# Designing a minibinder for phosphatidylglycerophosphatase A

The target is phosphatidylglycerophosphatase A from Leuconostoc.

Target sequence: MQYATYENTVEKLNRHHITLREIAIIGYDSEKSYLPELTIEQVEEAVISVLHKRVVQHQIWVALELDRLAEAHLLESPLQDLVENDDTLFGVDETLGTAIAMSFDTIGVTNYGYIDKIKVGLVGELDRKGKTTAAVTTFADDIVGALAAAAASKVAHKYAAGTNHTDINLGE

Starting binder: GLYAWLRDAGENGDDELSQAAGYAIIDNLEKADEYADDYGDDEAADIFYQNAEDLLEILIIYLEEKNQ

Co-folded model of the target and the binder:
């Protein structure tokens, strides 16, 4: 079996109807009020950067494969039931999402909690799809939110430090 | 021990989930050690330790189901 790579990871995301642009939009929305000159393209660059991290790639593969197998009923009990029903006592999807969100720094954990709470964009679409159809999106909505959160923390670090000219959020 | 077992799952596992999980667990354990040892940030390290434990539980359950 080949190791996870950026291209294979993006291919898996695309197979689940997840695009890097959609992730970037979520991250952009979470940061735009703090960084008025931020562009969606800058956030998408951050999404790409996060997806090159090895610790991120294999976790995405685990998450998406679990959703796929459960949707196809190719797991057995108890794991089939835990994934298919999004069992809250299990909690692994949130733990995995937290670790991905933190792939750049700890600010990503805070961003992930906010994005998960407001359930906007693709995160909300996947959450509703898993709750209202036979599709299994137990892990998919969490990894989209986590990737958006990690990208948001990366751009906040990079562009706040790099702008330095009108640091209005500090009042100095 | 556990690290060697996880590496074997990653390198020689029977399917994509087993292999990806083996590597993901190792990655999280290494990240946890980095935060604990290099940065002295036990709270951050604990996030990665917890994720590694959760992934390991999934892998064990999955492998037991397959061997029925």
């Amino acid at each position: 079996m080949q190791y996870a790579t950026y291209e294979n990871t993006v291919e898996k995301l695309n197979r689940h109807h997840i695009t890097l642009r959609e992730i970037a939009i979520i991250g952009y929305d979470s940061e735009k009020s703090y960084l008025p000159e931020l562009t969606i393209e800058q956030v998408e660059e951050a999404v790409i950067s996060v997806l090159h991290k090895r610790v991120v790639q294999h976790q995405i593969w685990v998450a998406l494969e679990l959703d796929r197998l459960a949707e196809a009923h190719l797991l057995e009990s108890p794991l089939q039931d835990l994934v298919e029903n999004d069992d809250t006592l299990f909690g692994v999807d949130e733990t995995l999402g937290t670790a991905i969100a933190m792939s750049f720094d700890t600010i990503g954990v805070t961003n992930y909690g906010y994005i998960d709470k407001i359930k906007v964009g693709l995160v909300g679409e996947l959450d509703r799809k898993g709750k209202t159809t036979a599709a299994v999106t137990t892990f998919a909505d969490d990894i989209v939110g986590a990737l958006a959160a990690a990208a948001a923390s990366k751009v906040a670090h990079k562009y706040a430090a790099g702008t330095n000219h009108t640091d209005i959020n500090l009042g100095e | 021990g556990l690290y060697a077992w996880l590496r074997d799952a990653g390198e020689n596992g029977d399917d994509e989930l087993s292999q990806a999980a083996g590597y993901a667990i190792i990655d999280n354990l290494e990240k946890a050690d980095e935060y604990a040892d290099d940065y002295g940030d036990d709270e951050a390290a604990d996030i990665f330790y917890q994720n590694a434990e959760d992934l390991l539980e999934i892998l064990i359950i999955y492998l037991e189901e397959k061997n029925q």

All structures and binding changes described here are a computational model's predictions, not experimental observations.

## The helical face and its surroundings

Binder L55, on helix 3, only grazes target Q59, V62 and L96. Compared with the starting design, does the L55A mutant have better predicted binding?

Prediction: No, binding declines sharply. The model cannot place the mutant reliably. Despite its light contacts, leucine may fill hydrophobic space that alanine leaves empty.

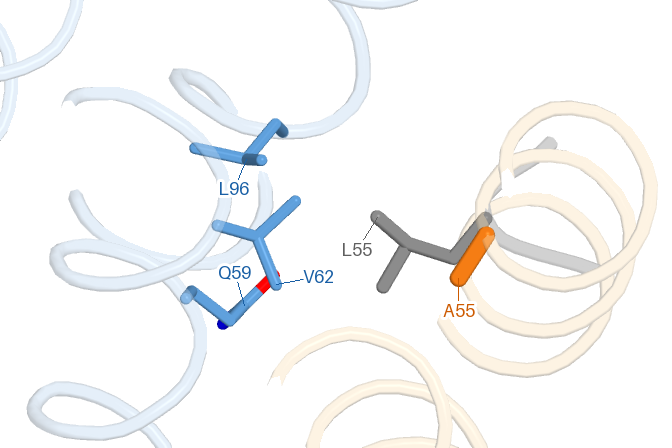
L55A overlaid on the earlier pose, with the old side chain gray, the new one orange, and target Q59, V62 and L96 blue. Only one of the repeated predictions is pictured each time, with dashes for its possible hydrogen bonds; the text follows the consensus of the predictions, so the two can differ.

Binder L17, on helix 2, nestles against target V62, E65, L66 and L69. Would you expect L17I to loosen the binder's hold?

Prediction: Yes, it loosens greatly. No dependable bound arrangement emerges. Isoleucine is similarly greasy but branches nearer the backbone, so this largely hydrophobic patch probably selects for shape.

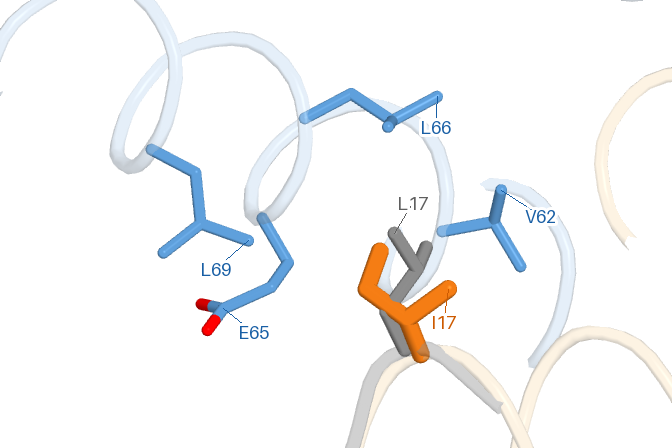
L17I with target V62, E65, L66 and L69.

Binder D15 sits in a loop, without lasting contact with the target. What is the computed outcome of D15Y?

Prediction: A large reduction in binding. The binder's placement becomes uncertain, which the contacts do not explain. Aspartate often stabilizes the start of a helix and might do so here.

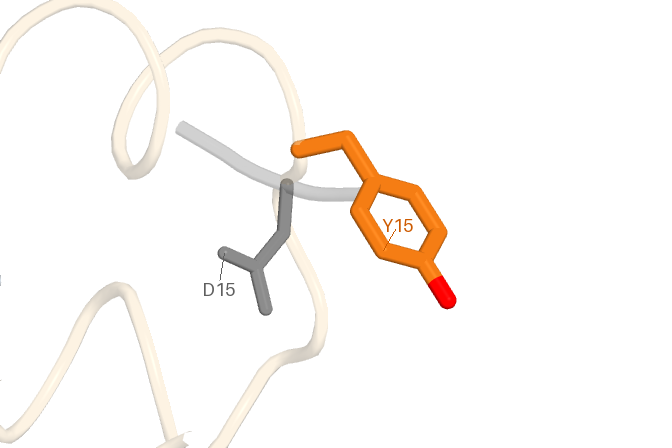
D15Y overlaid on the earlier pose, with no target residue near enough to draw.

Binder A44, on helix 3, brushes target M102 and T106. What impact does A44S have on modelled binding strength?

Prediction: Binding strength decreases steeply. The model settles on no convincing complex. Serine is more polar and less favorable in helices than alanine, and either property could be responsible.

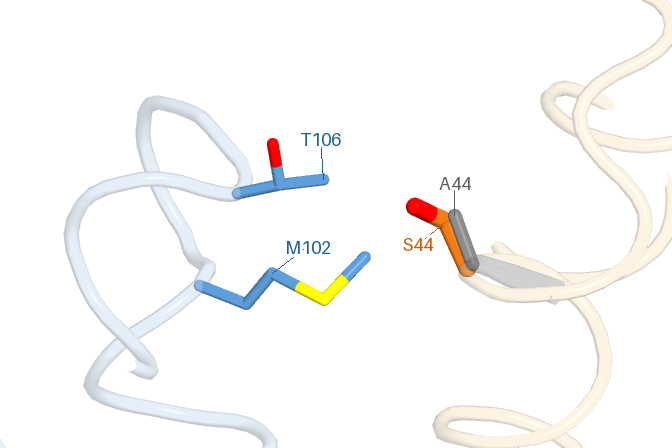
A44S overlaid on the earlier pose, beside target M102 and T106.

Binder Y3, on helix 1, has no consistent partner on the target. If you introduce Y3M, does predicted binding go down?

Prediction: No, it goes up, and this mutant becomes the current lead. Methionine has no consistent partner either. Elsewhere, binder E16 loses its salt bridge to target K12 and comes to rest against target E65. These shifts do not clearly explain the gain, which may arise from packing within the binder.

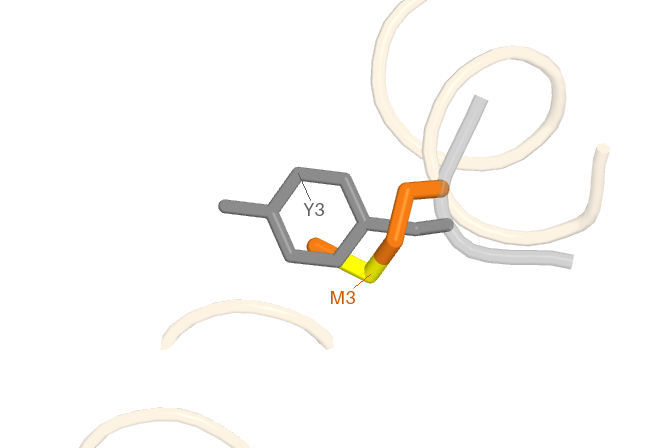
Y3M, with no target residue near enough to draw.

## Around target H58 and Q59

Binder Y23, on helix 2, lies against target Y3 and H58. Compared with the current lead, does Y23F improve predicted binding?

Prediction: No, binding declines greatly. Phenylalanine keeps the contact with target H58 but loses target Y3, and binder D27 loses its salt bridge to target R54. The tyrosine hydroxyl may help organize this polar edge.

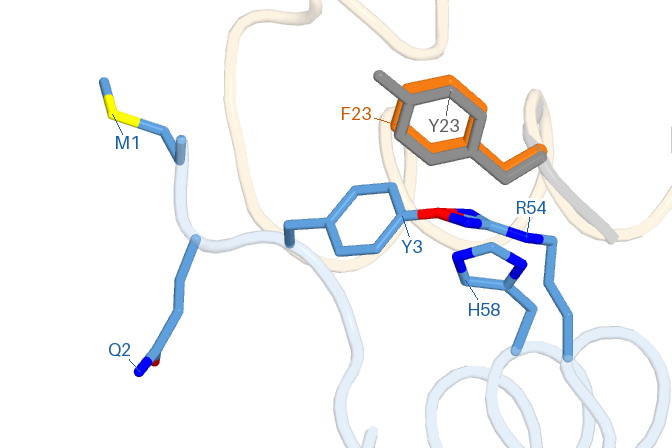
Y23F with target M1, Q2, Y3, R54 and H58.

Binder A21, also on helix 2, just reaches target V62. Would you expect A21V to weaken the hold?

Prediction: Yes, it weakens. Valine makes fuller contact with target V62, but binder D27 no longer rests against target R54. The added bulk may nudge the helix, gaining one contact at another's expense.

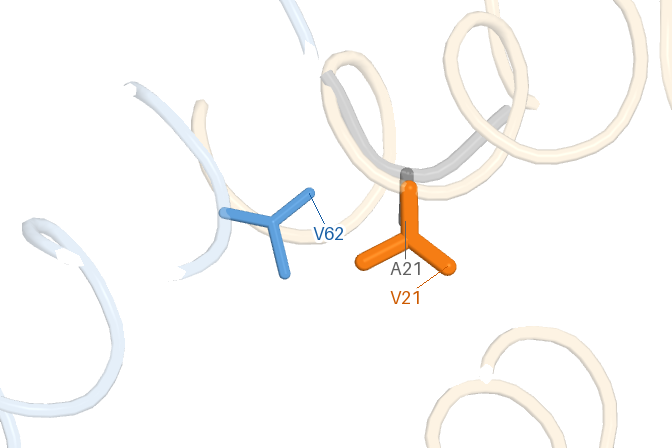
A21V with target V62.

On helix 3, binder N51 hydrogen-bonds to target Q59 and the L96 backbone and touches T95 and A99. Binder I58 meets target L66 and V92. Binder E65 lies along target residues E76 to L79, hydrogen-bonding to the backbone of E76 and L79. What is the computed outcome of combining N51H, I58V and E65S?

Prediction: A reduction in binding. The histidine hydrogen-bonds to target Q59 and T95, the valine meets target L66, L79 and L89, and the serine touches only target E76. The lost backbone hydrogen bonds are a plausible cost, although no mutation is tested separately.

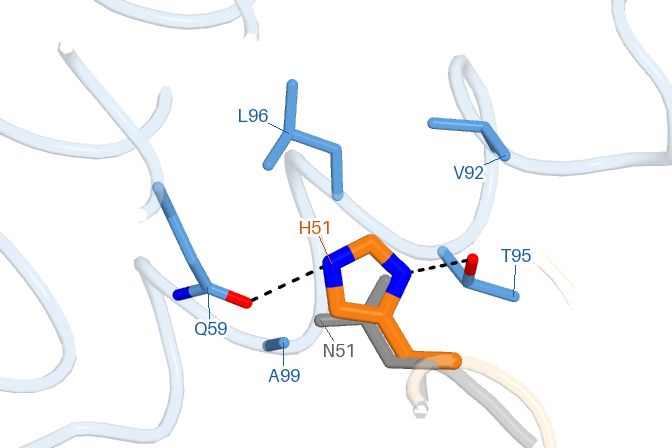
N51H with target Q59, V92, T95, L96 and A99.

Binder A24, on helix 2, sits against target H58. How does A24E affect modelled binding strength?

Prediction: It decreases sharply. The mutant finds no reliable seat on the target. A long, charged side chain probably fits poorly where the helices approach closely.

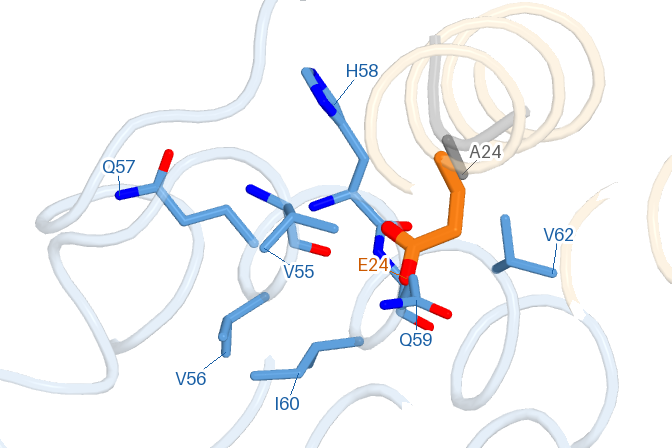
A24E overlaid on the earlier pose, with target V55, V56, Q57, H58, Q59, I60 and V62.

Binder E11, on helix 1, makes no persistent target contact. On helix 2, binder D27 touches target R54 and V55, with a salt bridge to R54 and a hydrogen bond to H58, while binder N28 hydrogen-bonds to target Q59. If you introduce E11W, D27Q and N28T, does predicted binding go down?

Prediction: Yes, it drops a long way. Tryptophan finds no regular partner. Glutamine and threonine preserve the hydrogen bonds to target H58 and Q59, but the R54 salt bridge disappears, as does the bond from binder N51 to the target L96 backbone. Binder E16 regains target K12, and binder K31 and Y35 bond to the target backbone at S103 and M102, respectively. Losing the charge at binder position 27 may outweigh these gains, but any of the mutations could contribute.

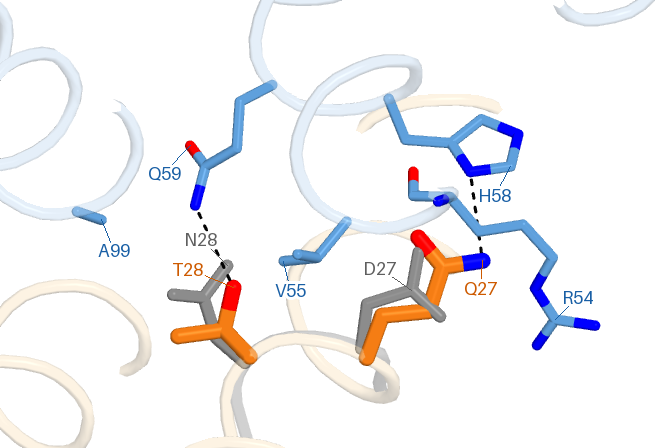
D27Q and N28T with target R54, V55, H58, Q59 and A99.

## Target W61, the L75 region and the amino terminus

Binder A20, on helix 2, rests on target W61. On helix 3, binder L55 skims target Q59, V62 and L96, and binder Y62 leans on target L75 and L79. Does a mutant with A20T, L55Q and Y62E have better predicted binding than the current lead?

Prediction: No, binding declines severely. The model gives no trustworthy placement. Each mutation adds polarity near hydrophobic target residues, a likely penalty that cannot be assigned to any one of them.

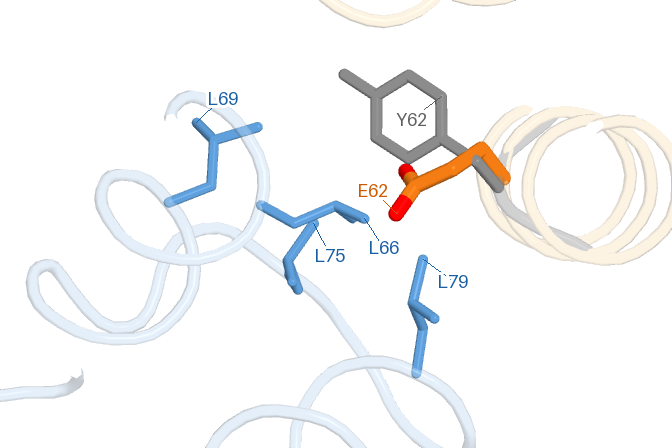
Y62E overlaid on the earlier pose, with target L66, L69, L75 and L79.

Binder Y23 offers an aromatic side chain to target Y3 and H58. Would you expect Y23K to loosen the hold?

Prediction: Yes, it loosens greatly. No well-defined complex results. Lysine lacks the ring and brings positive charge near target R54. Taken with Y23F, this suggests that both ring and hydroxyl matter.

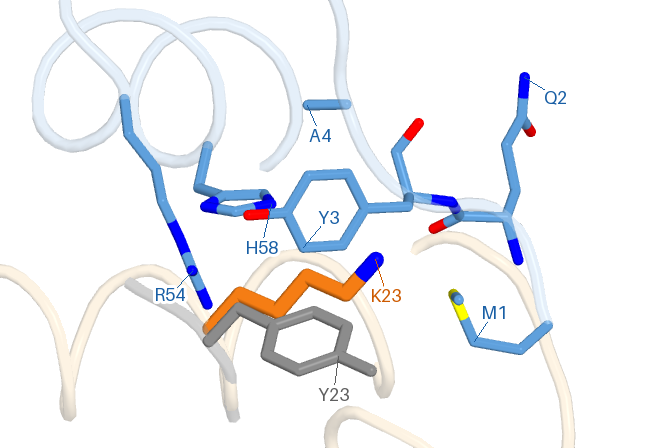
Y23K overlaid on the earlier pose, with target M1, Q2, Y3, A4, R54 and H58.

Binder E16, on helix 2, touches target W61 and the like-charged E65. Binder D27 engages target R54, V55 and H58, and binder Y62 covers target L75 and L79. What is the computed outcome of E16Y, D27Y and Y62I together?

Prediction: A large reduction in binding. The bound position is too uncertain to read new contacts. Any relief of repulsion at binder position 16 may be outweighed by the loss of the salt-bridging aspartate or by altered packing.

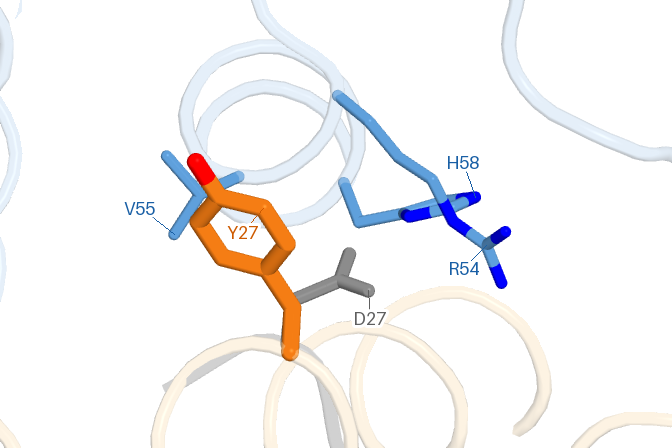
D27Y overlaid on the earlier pose, with target R54, V55 and H58.

Binder Q19, on helix 2, touches target M1. What does Q19L do to modelled binding strength?

Prediction: Binding strength decreases sharply. The model cannot dock the mutant with confidence. This edge may prefer a polar side chain, but the original contact hardly explains so large an effect.

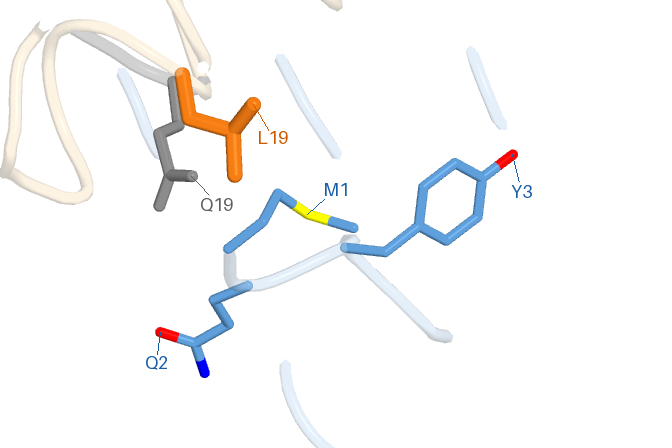
Q19L overlaid on the earlier pose, with target M1, Q2 and Y3.

## The target helices bearing T95 and H58

Binder D54, on helix 3, touches target V92 and hydrogen-bonds to T95. If you introduce D54A, does predicted binding fall?

Prediction: No, it rises, and D54A joins Y3M in the current lead. Alanine keeps the contact with target V92 while giving up the hydrogen bond. Removing a charge beside a hydrophobic residue, and favoring the helix, may more than repay that loss.

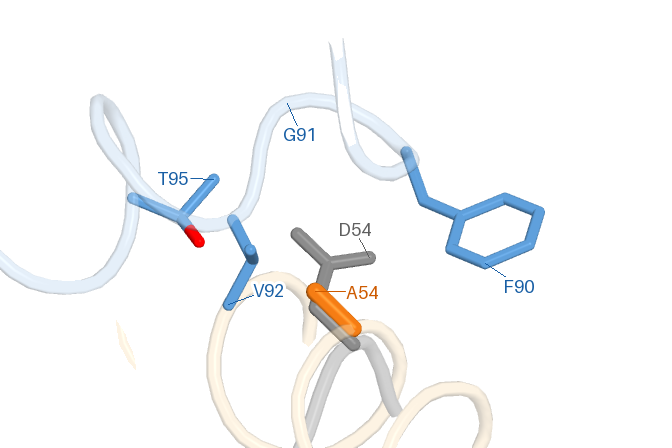
D54A with target F90, G91, V92 and T95.

In the current lead, binder A24 still abuts target H58. Would you expect A24I to slacken the hold?

Prediction: Yes, it slackens greatly. The binder has no reliable position on the target. Since charged glutamate and hydrophobic isoleucine both fare poorly here, size is the likely shared problem.

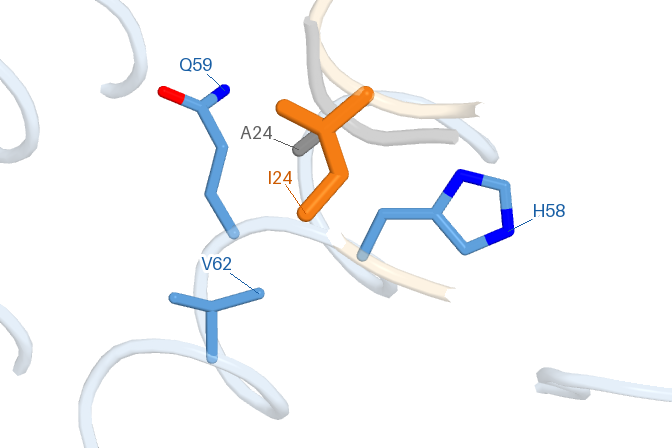
A24I with target H58, Q59 and V62.

Binder A24 touches target H58, while binder N51 now hydrogen-bonds to target Q59, T95 and the L96 backbone. Binder E65 bonds to the target backbone at E76 and L79. What is the computed outcome of A24T, N51V and E65R?

Prediction: A large reduction in binding. Threonine bonds to the target H58 backbone and touches Q59 and V62. Valine meets target T95 and L96 without hydrogen bonds, and arginine trades the backbone bonds for a salt bridge to target E76. Binder D27, E57 and I58 lose packing against target R54, F90 and L66, respectively. Crowding at binder position 24 and the lost hydrogen bonds could both contribute.

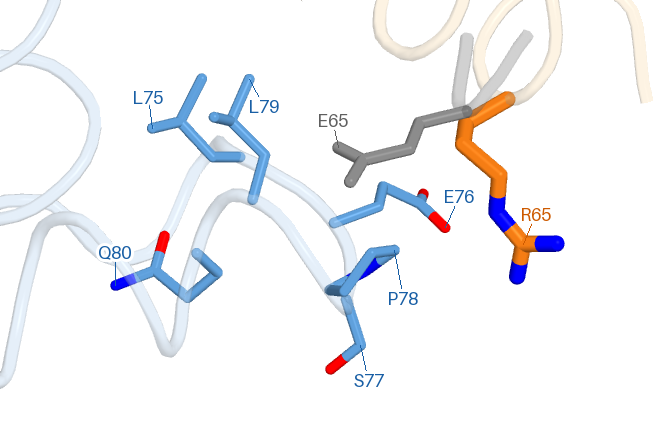
E65R with target L75, E76, S77, P78, L79 and Q80.

Along helix 3, binder F48 lies against target A99 and M102, binder N51 bonds to target Q59, T95 and the L96 backbone, and binder L55 now touches target V92. How do F48Y, N51S and L55V together affect modelled binding strength?

Prediction: Binding strength increases, and all three mutations are kept. Tyrosine retains target A99 and M102, serine keeps only the bond to target Q59, and valine settles against target V62 and L96. Elsewhere, binder E30 gains a salt bridge to target R54, and binder Y23 and A44 gain packing with target Q2 and M102, respectively. Binder E57, I58 and I61 lose target F90. Smaller side chains at binder positions 51 and 55 may let the helix sit better, with valine preserving hydrophobic bulk that alanine lacks. The credit belongs to the combination.

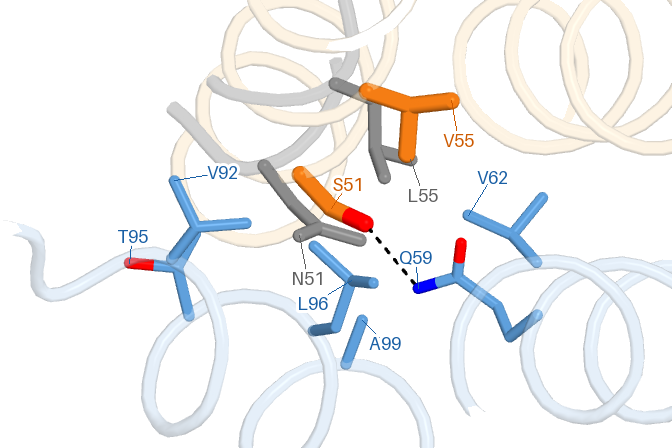
N51S and L55V with target Q59, V62, V92, T95, L96 and A99.

## The whole interface

The best design carries Y3M, F48Y, N51S, D54A and L55V. It is predicted to bind far better than the starting design, and its interface is modelled with confidence.

Final binder: GLMAWLRDAGENGDDELSQAAGYAIIDNLEKADEYADDYGDDEAADIYYQSAEAVLEILIIYLEEKNQ

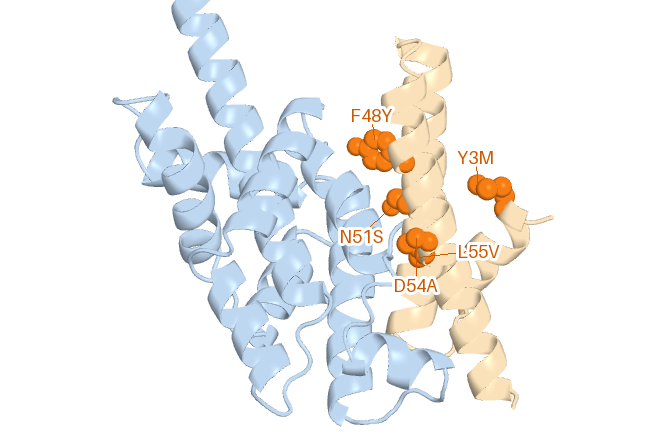
The final complex, with the target pale blue, the binder pale orange, and side chains that differ from the start as orange spheres.

On binder helix 2, the predictions favor leucine at 17 for the patch formed by target V62, L66 and L69, and tyrosine at 23 against target Y3 and H58. They favor keeping alanine at binder positions 21 and 24, where larger side chains fare worse. Binder D27 pairs with target R54 and H58, and binder N28 with target Q59, suggesting an acid and a hydrogen-bonding side chain there, though both are varied only in combinations.

On binder helix 3, the favored design places an aromatic residue at 48 against target M102, a small polar one at 51 beside target Q59, alanine at 54 by target V92, and a medium-sized hydrophobic one at 55 against target V62 and L96. Binder I58, I61 and Y62 extend the hydrophobic face, and binder E65 reaches the target backbone at E76 and L79. Among these positions, only 54 and 55 are probed by single mutations.

The predictions argue against crowding helix 2, cutting binder position 55 down to alanine, or adding polarity to the hydrophobic face. They also favor keeping binder D15, Q19 and A44, whose sparse or absent target contacts understate their sensitivity.